The binder covers a strand surface and neighboring loops on a bacterial KTSC domain-containing protein. The strands present aromatic side chains among lysines and glutamates, while the loops offer prolines and a phenylalanine. The starting design, a 63-residue minibinder, lays two helices across both regions.

Target sequence: MNINDYITRLESIITSSSLIASYNLNIDRKTNEIVFISGFIEFRYSSILDFKEFIEKTDKGIEKYKYAYNYRKGSNNLFRYDNAPDPRAKNLKTFPYHKHLEDGNITESKQMELTDIINEIENLFISEDND

Starting binder sequence: MSDFKGMTEAEIIKEIRRRYRKALKEYKALPSGKESPEEKRIFKEMDDLDDALEELLEKFRKR

The two are predicted to dock like this:
């Protein structure tokens, strides 16, 4: 998979969700193999996913070595996933990968992909509909 | 940042990534749960490298 295929896949993931009202991707190509992506996705009922990915195409494939996914609704920060070297995440087995919970606590996370994030958001919508 | 004089932006990014991966590998090899001068030095290096990368990404939104 090359960089263009990766970007096309991101757009496909976004446009496949019936809960997304609009989106914008900003793509900053440093080379054909190094790309910074910032995304802004508005979901139904006005919640927002704001994210950044720094990726490189290597001989092993696409490597995402810096990211942040921030999901919020109004002034409520519902969750954040990132891999910045946070002092509060030092002792996690998954360091530097971690999740910030709504209450501000930090937990373990795997390396996240956009599809994982959208799936989690969609599950939150299901829970809200049942409440 | 003076370490990168004469390098293109792409070369600087690759070097930051190389140093960060090396530092992270060294950090994870340290005895777990111990705060030592070596742990603090390596963590500061990772933090400085992450900050340097953020500076290059001035376009990223942090919200």
């Amino acid at each position: 998979m090359n960089i263009n295929d990766y970007i096309t896949r991101l757009e496909s993931i976004i446009t496949s969700s019936s809960l997304i009202a609009s989106y914008n991707l900003n793509i900053d190509r440093k080379t054909n193999e190094i790309v910074f992506i910032s995304g802004f996705i508005e979901f139904r009922y006005s919640s927002i996913l704001d994210f950044k990915e720094f990726i490189e195409k290597t001989d092993k494939g696409i490597e995402k070595y810096k990211y942040a996914y921030n999901y919020r609704k109004g002034s409520n920060n519902l969750f954040r996933y990132d891999n910045a070297p946070d002092p509060r995440a030092k002792n996690l087995k998954t360091f530097p990968y971690h999740k910030h919970l709504e209450d501000g606590n930090i937990t373990e996370s795997k390396q996240m992909e956009l599809t994982d994030i959208i799936n989690e958001i969609e599950n939150l919508f299901i829970s809200e509909d049942n409440d | 940042m003076s370490d990168f004089k004469g390098m293109t932006e792409a070369e600087i990014i690759k070097e930051i990534r190389r140093r960060y991966r090396k530092a992270l590998k060294e950090y994870k090899a340290l005895p777990s749960g111990k705060e030592s001068p070596e742990e603090k030095r390596i963590f500061k290096e990772m933090d400085d490298l992450d900050d340097a990368l953020e500076e290059l990404l001035e376009k990223f939104r942090k919200r």

All structures here are computed, and each verdict on binding is a prediction from the modeled interface rather than a measurement. Every trial makes substitutions in the parent sequence, the best binder up to that point.

## Trial 1: Y27L+L56P+L57Y

The binder is changed by Y27L+L56P+L57Y, with no net effect predicted for binding. In helix 1, L27 keeps the tyrosine's contact with target F95. In helix 2, Y57 stays on target F36 but trades K66 for hydrogen bonds to D28 and K30, and P56 loses a marginal contact with F36. Proline tends to disrupt helices, so gains and costs may cancel. The parent sequence stays.

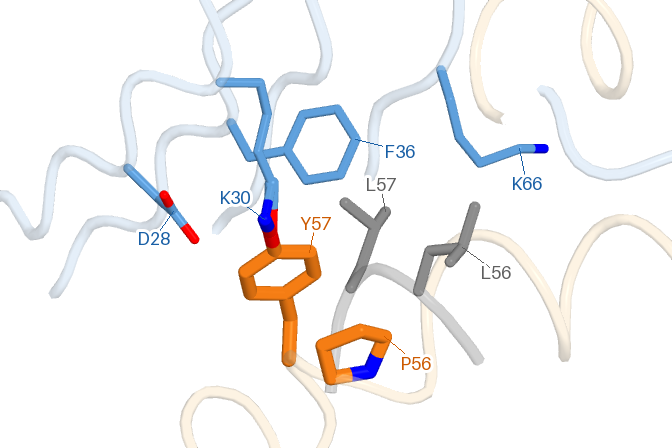
L57Y and L56P near target D28, K30, F36 and K66, with old side chains in gray, new ones in orange and target residues in blue. Each close-up shows one of several predicted models, with close polar atoms joined by dashes; the text goes by what most predictions agree on, which may be fewer bonds.

## Trial 2: R17I+M46L+E54D

The binder with R17I+M46L+E54D is expected to bind more avidly than the parent sequence. Binder R17, in helix 1, forms salt bridges with target E56 and E63; isoleucine gives these up and lies against F54 and Y65. In helix 2, L46 keeps the contacts with target P85 and F95, and D54 keeps the salt bridge to K66. Covering aromatic rings with a nonpolar side chain may be worth more than exposed charge pairs, though no substitution is isolated. All three are carried forward.

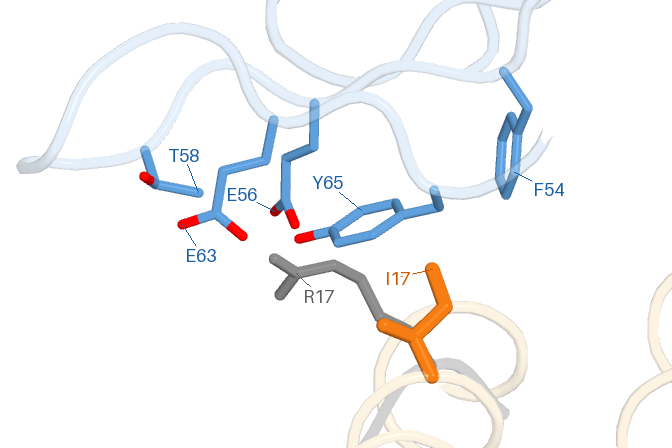
R17I with target F54, E56, T58, E63 and Y65.

## Trial 3: Y27D+L53G+L57A

After Y27D+L53G+L57A, the binder is predicted to hold the target far more loosely than the parent sequence does. In the parent sequence, Y27 rests on target F95, L53 on F54 and K66, and L57 on F54. The variant cannot be placed reliably, so its contacts are unknown. Stripping nonpolar bulk from helix 2 while putting a charge beside target F95 plausibly weakens both regions at once. The set is dropped.

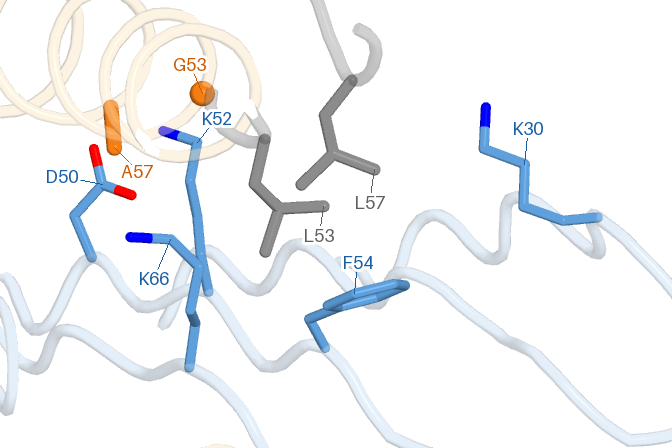
L53G and L57A, overlaid on the parent sequence's pose, with target K30, D50, K52, F54 and K66.

## Trial 4: D47W

Effect on affinity, D47W: none expected. Binder D47, in helix 2, only grazes target P85, whereas tryptophan reaches P87. A salt bridge from binder E35 to target K90 disappears. The large ring finds a partner without an evident net benefit, and the parent sequence stands.

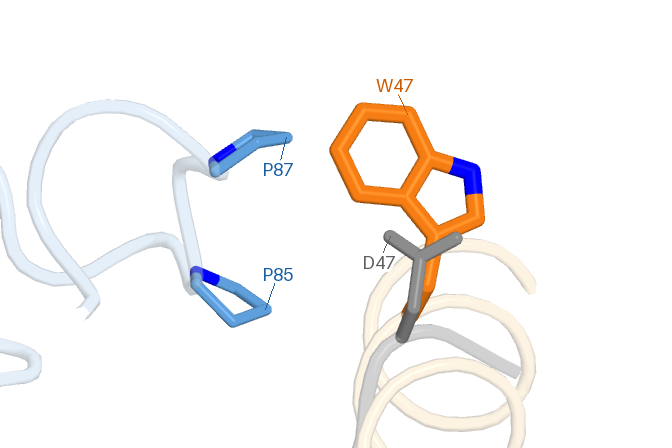
D47W beside target P85 and P87.

## Trial 5: F43I

The binder is changed by F43I, and a large impairment of predicted binding follows. Binder F43, in helix 2, sits among target P85, P87, K90 and F95. Isoleucine retains only P87 and F95, and a new hydrogen bond from binder Y27 to the backbone of target K90 does not compensate. Being hydrophobic seems insufficient here: the site probably needs the reach and flat face of a ring. F43 stays.

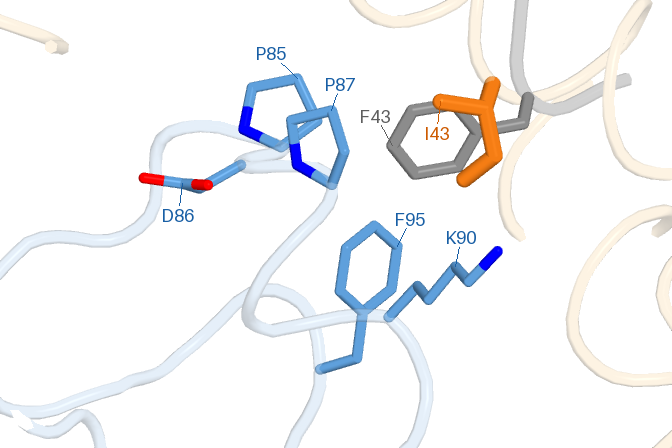
F43I among target P85, D86, P87, K90 and F95.

## Trial 6: L57M

With L57M, the modeled binder should bind about as avidly as the parent sequence. Leucine contacts target F54, and the flexible methionine adds F36, K52 and K66. Other contacts shift both ways, with binder E9 pairing with target K30 and binder L46 leaving target F95. A wider spread of contacts need not make a better interface, and L57 is retained.

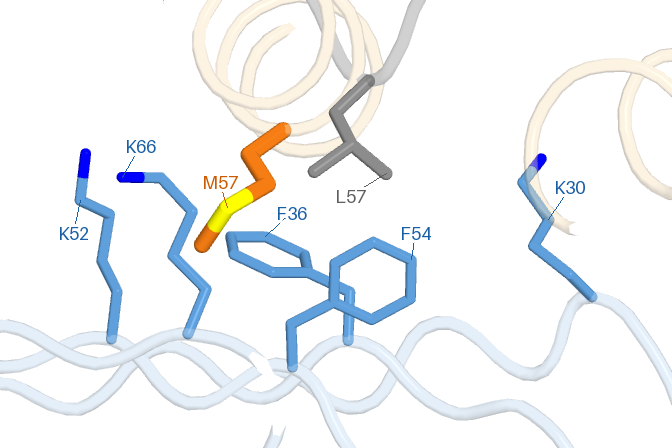
L57M with target K30, F36, K52, F54 and K66.

## Trial 7: F43N

After F43N, the binder's computed hold on the target is much looser than that of the parent sequence. Of the ring's partners, the small polar asparagine keeps only target P87. Binder K28 and L46 also lose their contacts with target F95. Together with F43I, this suggests that the phenylalanine anchors the binder at the loops. The substitution is discarded.

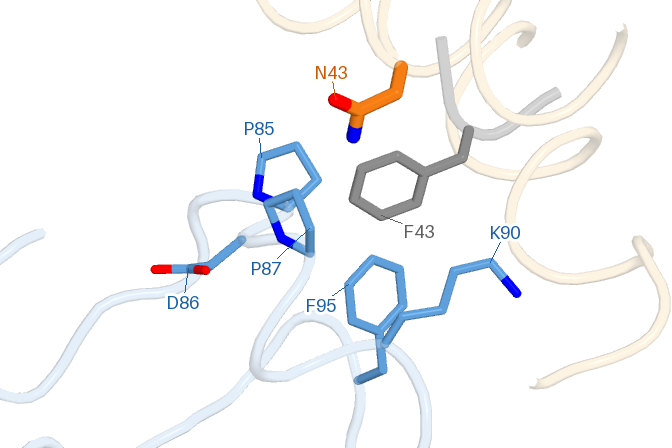
F43N among target P85, D86, P87, K90 and F95.

## Trial 8: L24E

Predicted effect on affinity, L24E: detrimental. From helix 1, binder L24 lies against target F95 and P96, while glutamate keeps only P96. A carboxylate is costly to remove from water and offers little to these nonpolar rings, which likely explains the decline. L24 stays.

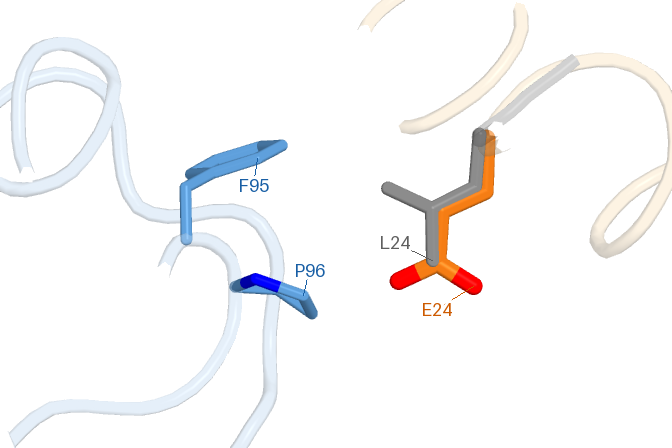
L24E next to target F95 and P96.

## Trial 9: I13Y+D47V

The binder is changed by I13Y+D47V, and the prediction is enhanced binding. In helix 1, Y13 keeps the isoleucine's contact with target F54 and adds K30. In helix 2, V47 settles against target P85, which aspartate only brushed. Elsewhere, binder I17 gains target I34, R21 pairs with target E56, and L57 gains target F36. Fuller coverage of nonpolar surface may be responsible, but the credit cannot be divided. Both substitutions enter the parent sequence.

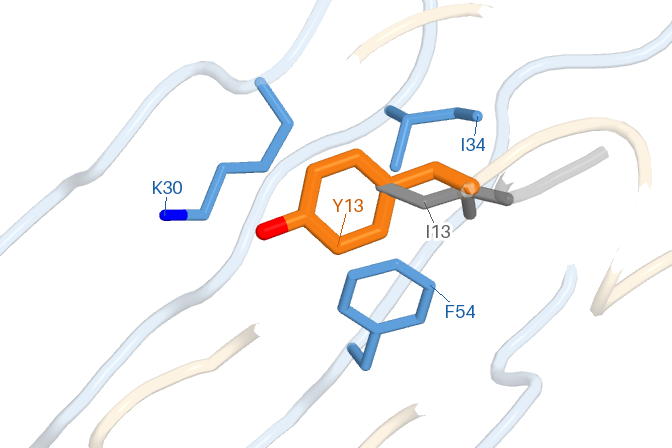
I13Y with target K30, I34 and F54.

## Trial 10: D50L

The binder with D50L is expected to bind far less avidly than the parent sequence. Binder D50, in helix 2, forms a salt bridge with target K66 and touches P85. Leucine contacts target Y65, A84 and P85 but cannot pair with the lysine, and binder V47 loses P85. The charge pair appears to matter more than the added nonpolar contact, so D50 is kept.

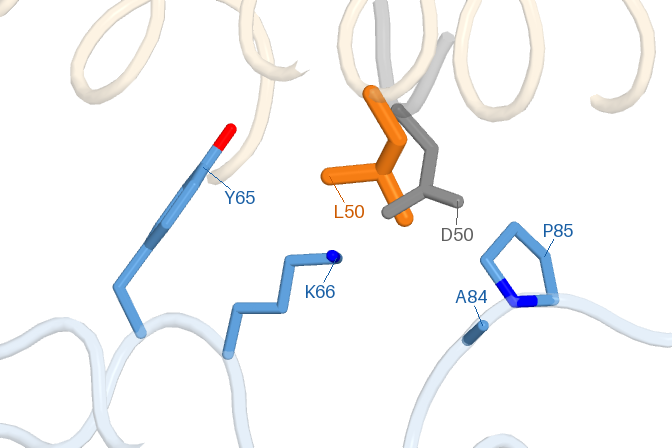
D50L with target Y65, K66, A84 and P85.

## Trial 11: Y20G

After Y20G, the binder is predicted to hold the target more tightly than the parent sequence does. Binder Y20, in helix 1, leans on target Y65, which glycine scarcely reaches, and no new contacts appear elsewhere. The contacts do not explain the gain, and glycine usually destabilizes a helix. Relief of crowding is only a possibility. Y20G is carried forward.

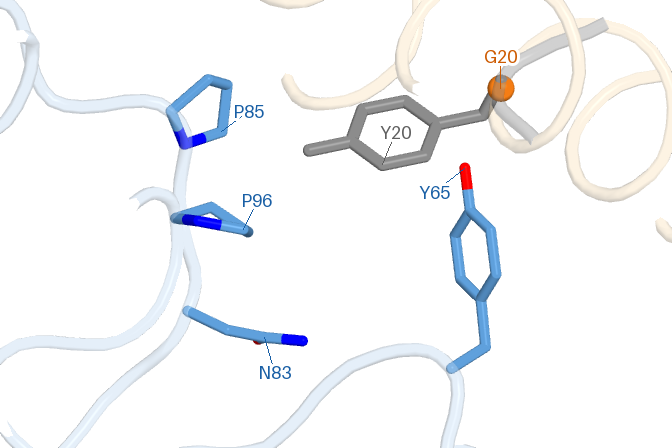
Y20G with target Y65, N83, P85 and P96.

## Trial 12: D48E

Effect on affinity, D48E: none expected. Neither side chain makes a lasting target contact from this helix 2 position, and the charge is conserved, so the interface probably has little to respond to. The parent sequence is unchanged.

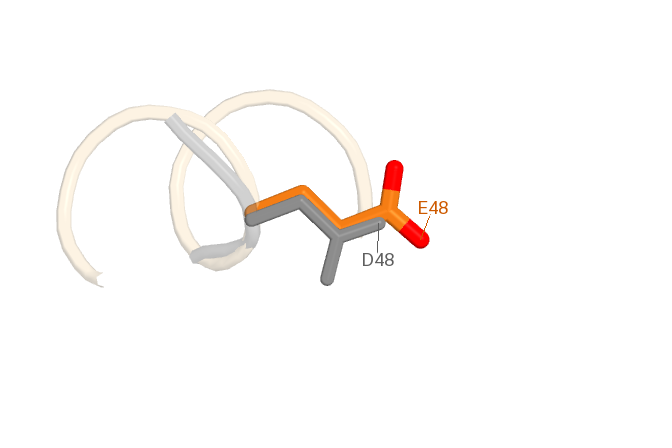
D48E, with no target residue near enough to draw.

## Trial 13: K14V

The binder is changed by K14V, with no net effect on computed binding. In helix 1, K14 rests against target T31, whereas the shorter valine only skims I34. The lysine's contact seems to contribute little, and the substitution is not adopted.

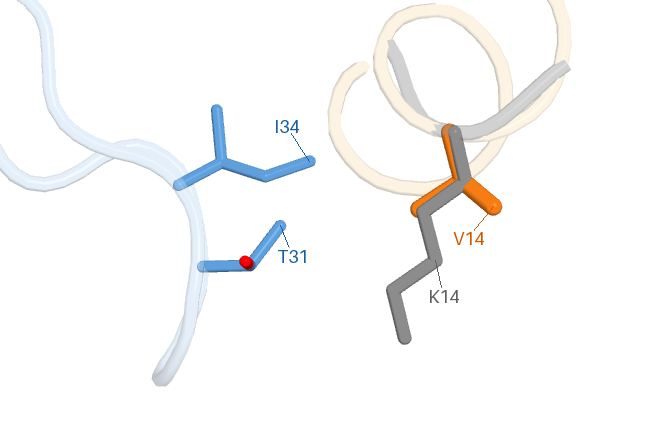
K14V near target T31 and I34.

## Trial 14: L24N+L57W

The binder with L24N+L57W is predicted to bind less avidly than the parent sequence. N24 loses target F95 and hardly meets P96. W57 stays on target F36 but exchanges F54 for I37 and K52. The decline resembles that of L24E, which also makes position 24 polar, although the tryptophan may contribute. Neither substitution is kept.

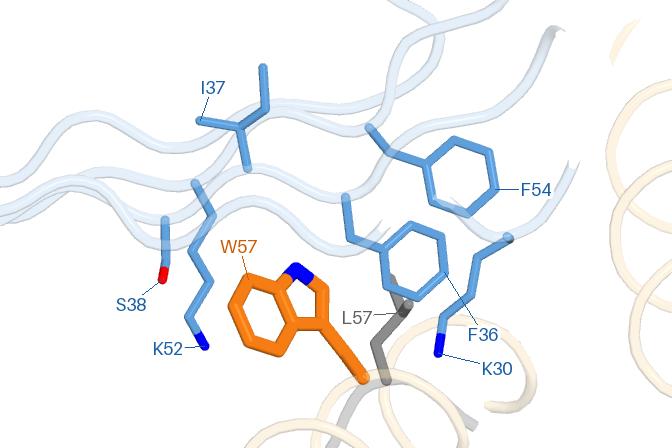
L57W with target K30, F36, I37, S38, K52 and F54.

## Trial 15: Y27F

After Y27F, the modeled binder holds on about as tightly as the parent sequence does. The ring remains on target F95 and also meets K90, which regains its salt bridge with binder E35. The tyrosine hydroxyl appears dispensable, but removing it brings no clear advantage, so Y27 stays.

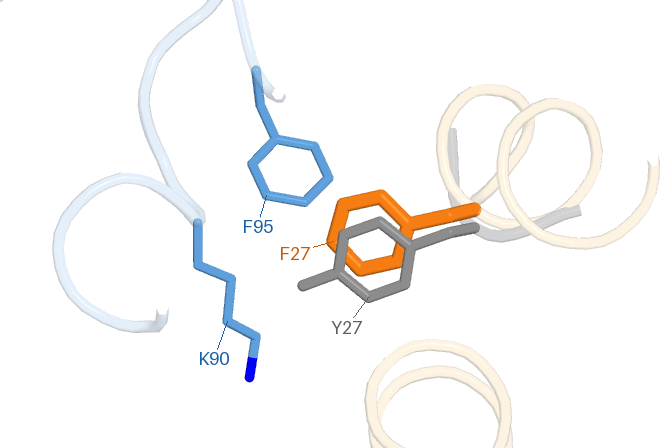
Y27F beside target K90 and F95.

## Trial 16: F60N

Effect on affinity, F60N: none expected. Binder F60, in the loop after helix 2, contacts target F36, K52, K66, Y67 and A68, while asparagine merely brushes K30. The contacts do not account for so little change; perhaps this end of the chain is too mobile to contribute much. The parent sequence stands.

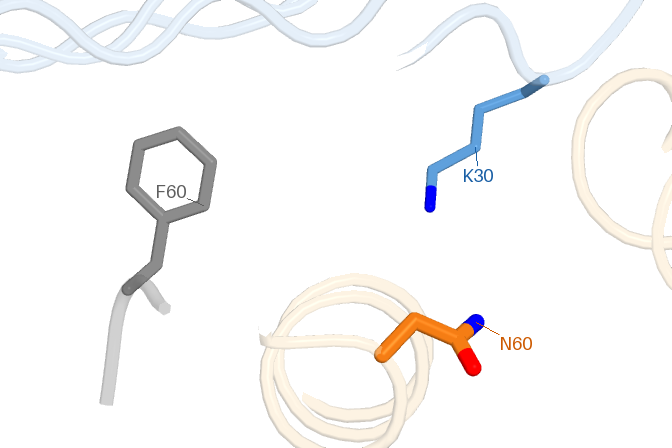
F60N near target K30, with the earlier binder overlaid on the new pose.

## The resulting design

The best design is the one from trial 11, which carries I13Y+R17I+Y20G+M46L+D47V+E54D. It is predicted to bind far better than the starting design, and its interface is modeled with confidence.

Final binder sequence: MSDFKGMTEAEIYKEIIRRGRKALKEYKALPSGKESPEEKRIFKELVDLDDALDELLEKFRKR

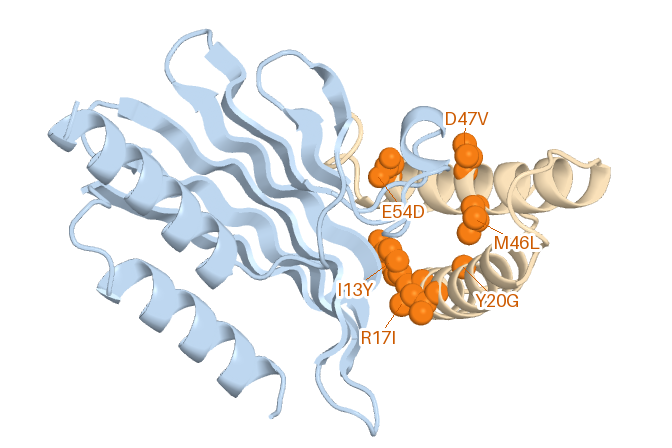
The whole final complex, with the target in pale blue, the binder in pale orange and side chains that differ from the start as orange spheres.

## What this target wants

At the target's loops, the predictions favor nonpolar cover for P85, P87, F95 and P96. The clearest preferences are for binder F43, where both isoleucine and asparagine cost heavily, and L24, where both variants with a polar residue fare worse. Binder L46, V47 and Y27 complete this patch, and position 27 also accepts phenylalanine and, in combination, leucine.

On the strands, the predictions favor nonpolar or aromatic side chains over target F36, F54 and Y65, supplied by binder Y13, I17, L53 and L57, although that evidence comes mostly from combined substitutions. They also favor aspartate at binder position 50, paired with target K66, and glycine over tyrosine at position 20. Binder positions 14, 48 and 60 are indifferent to the substitutions tried.

The changes to avoid, on these predictions, are removing the binder's ring at 43, making 24 polar, replacing the acid at 50 with a hydrophobic residue, and shrinking 53 and 57 while placing a charge at 27.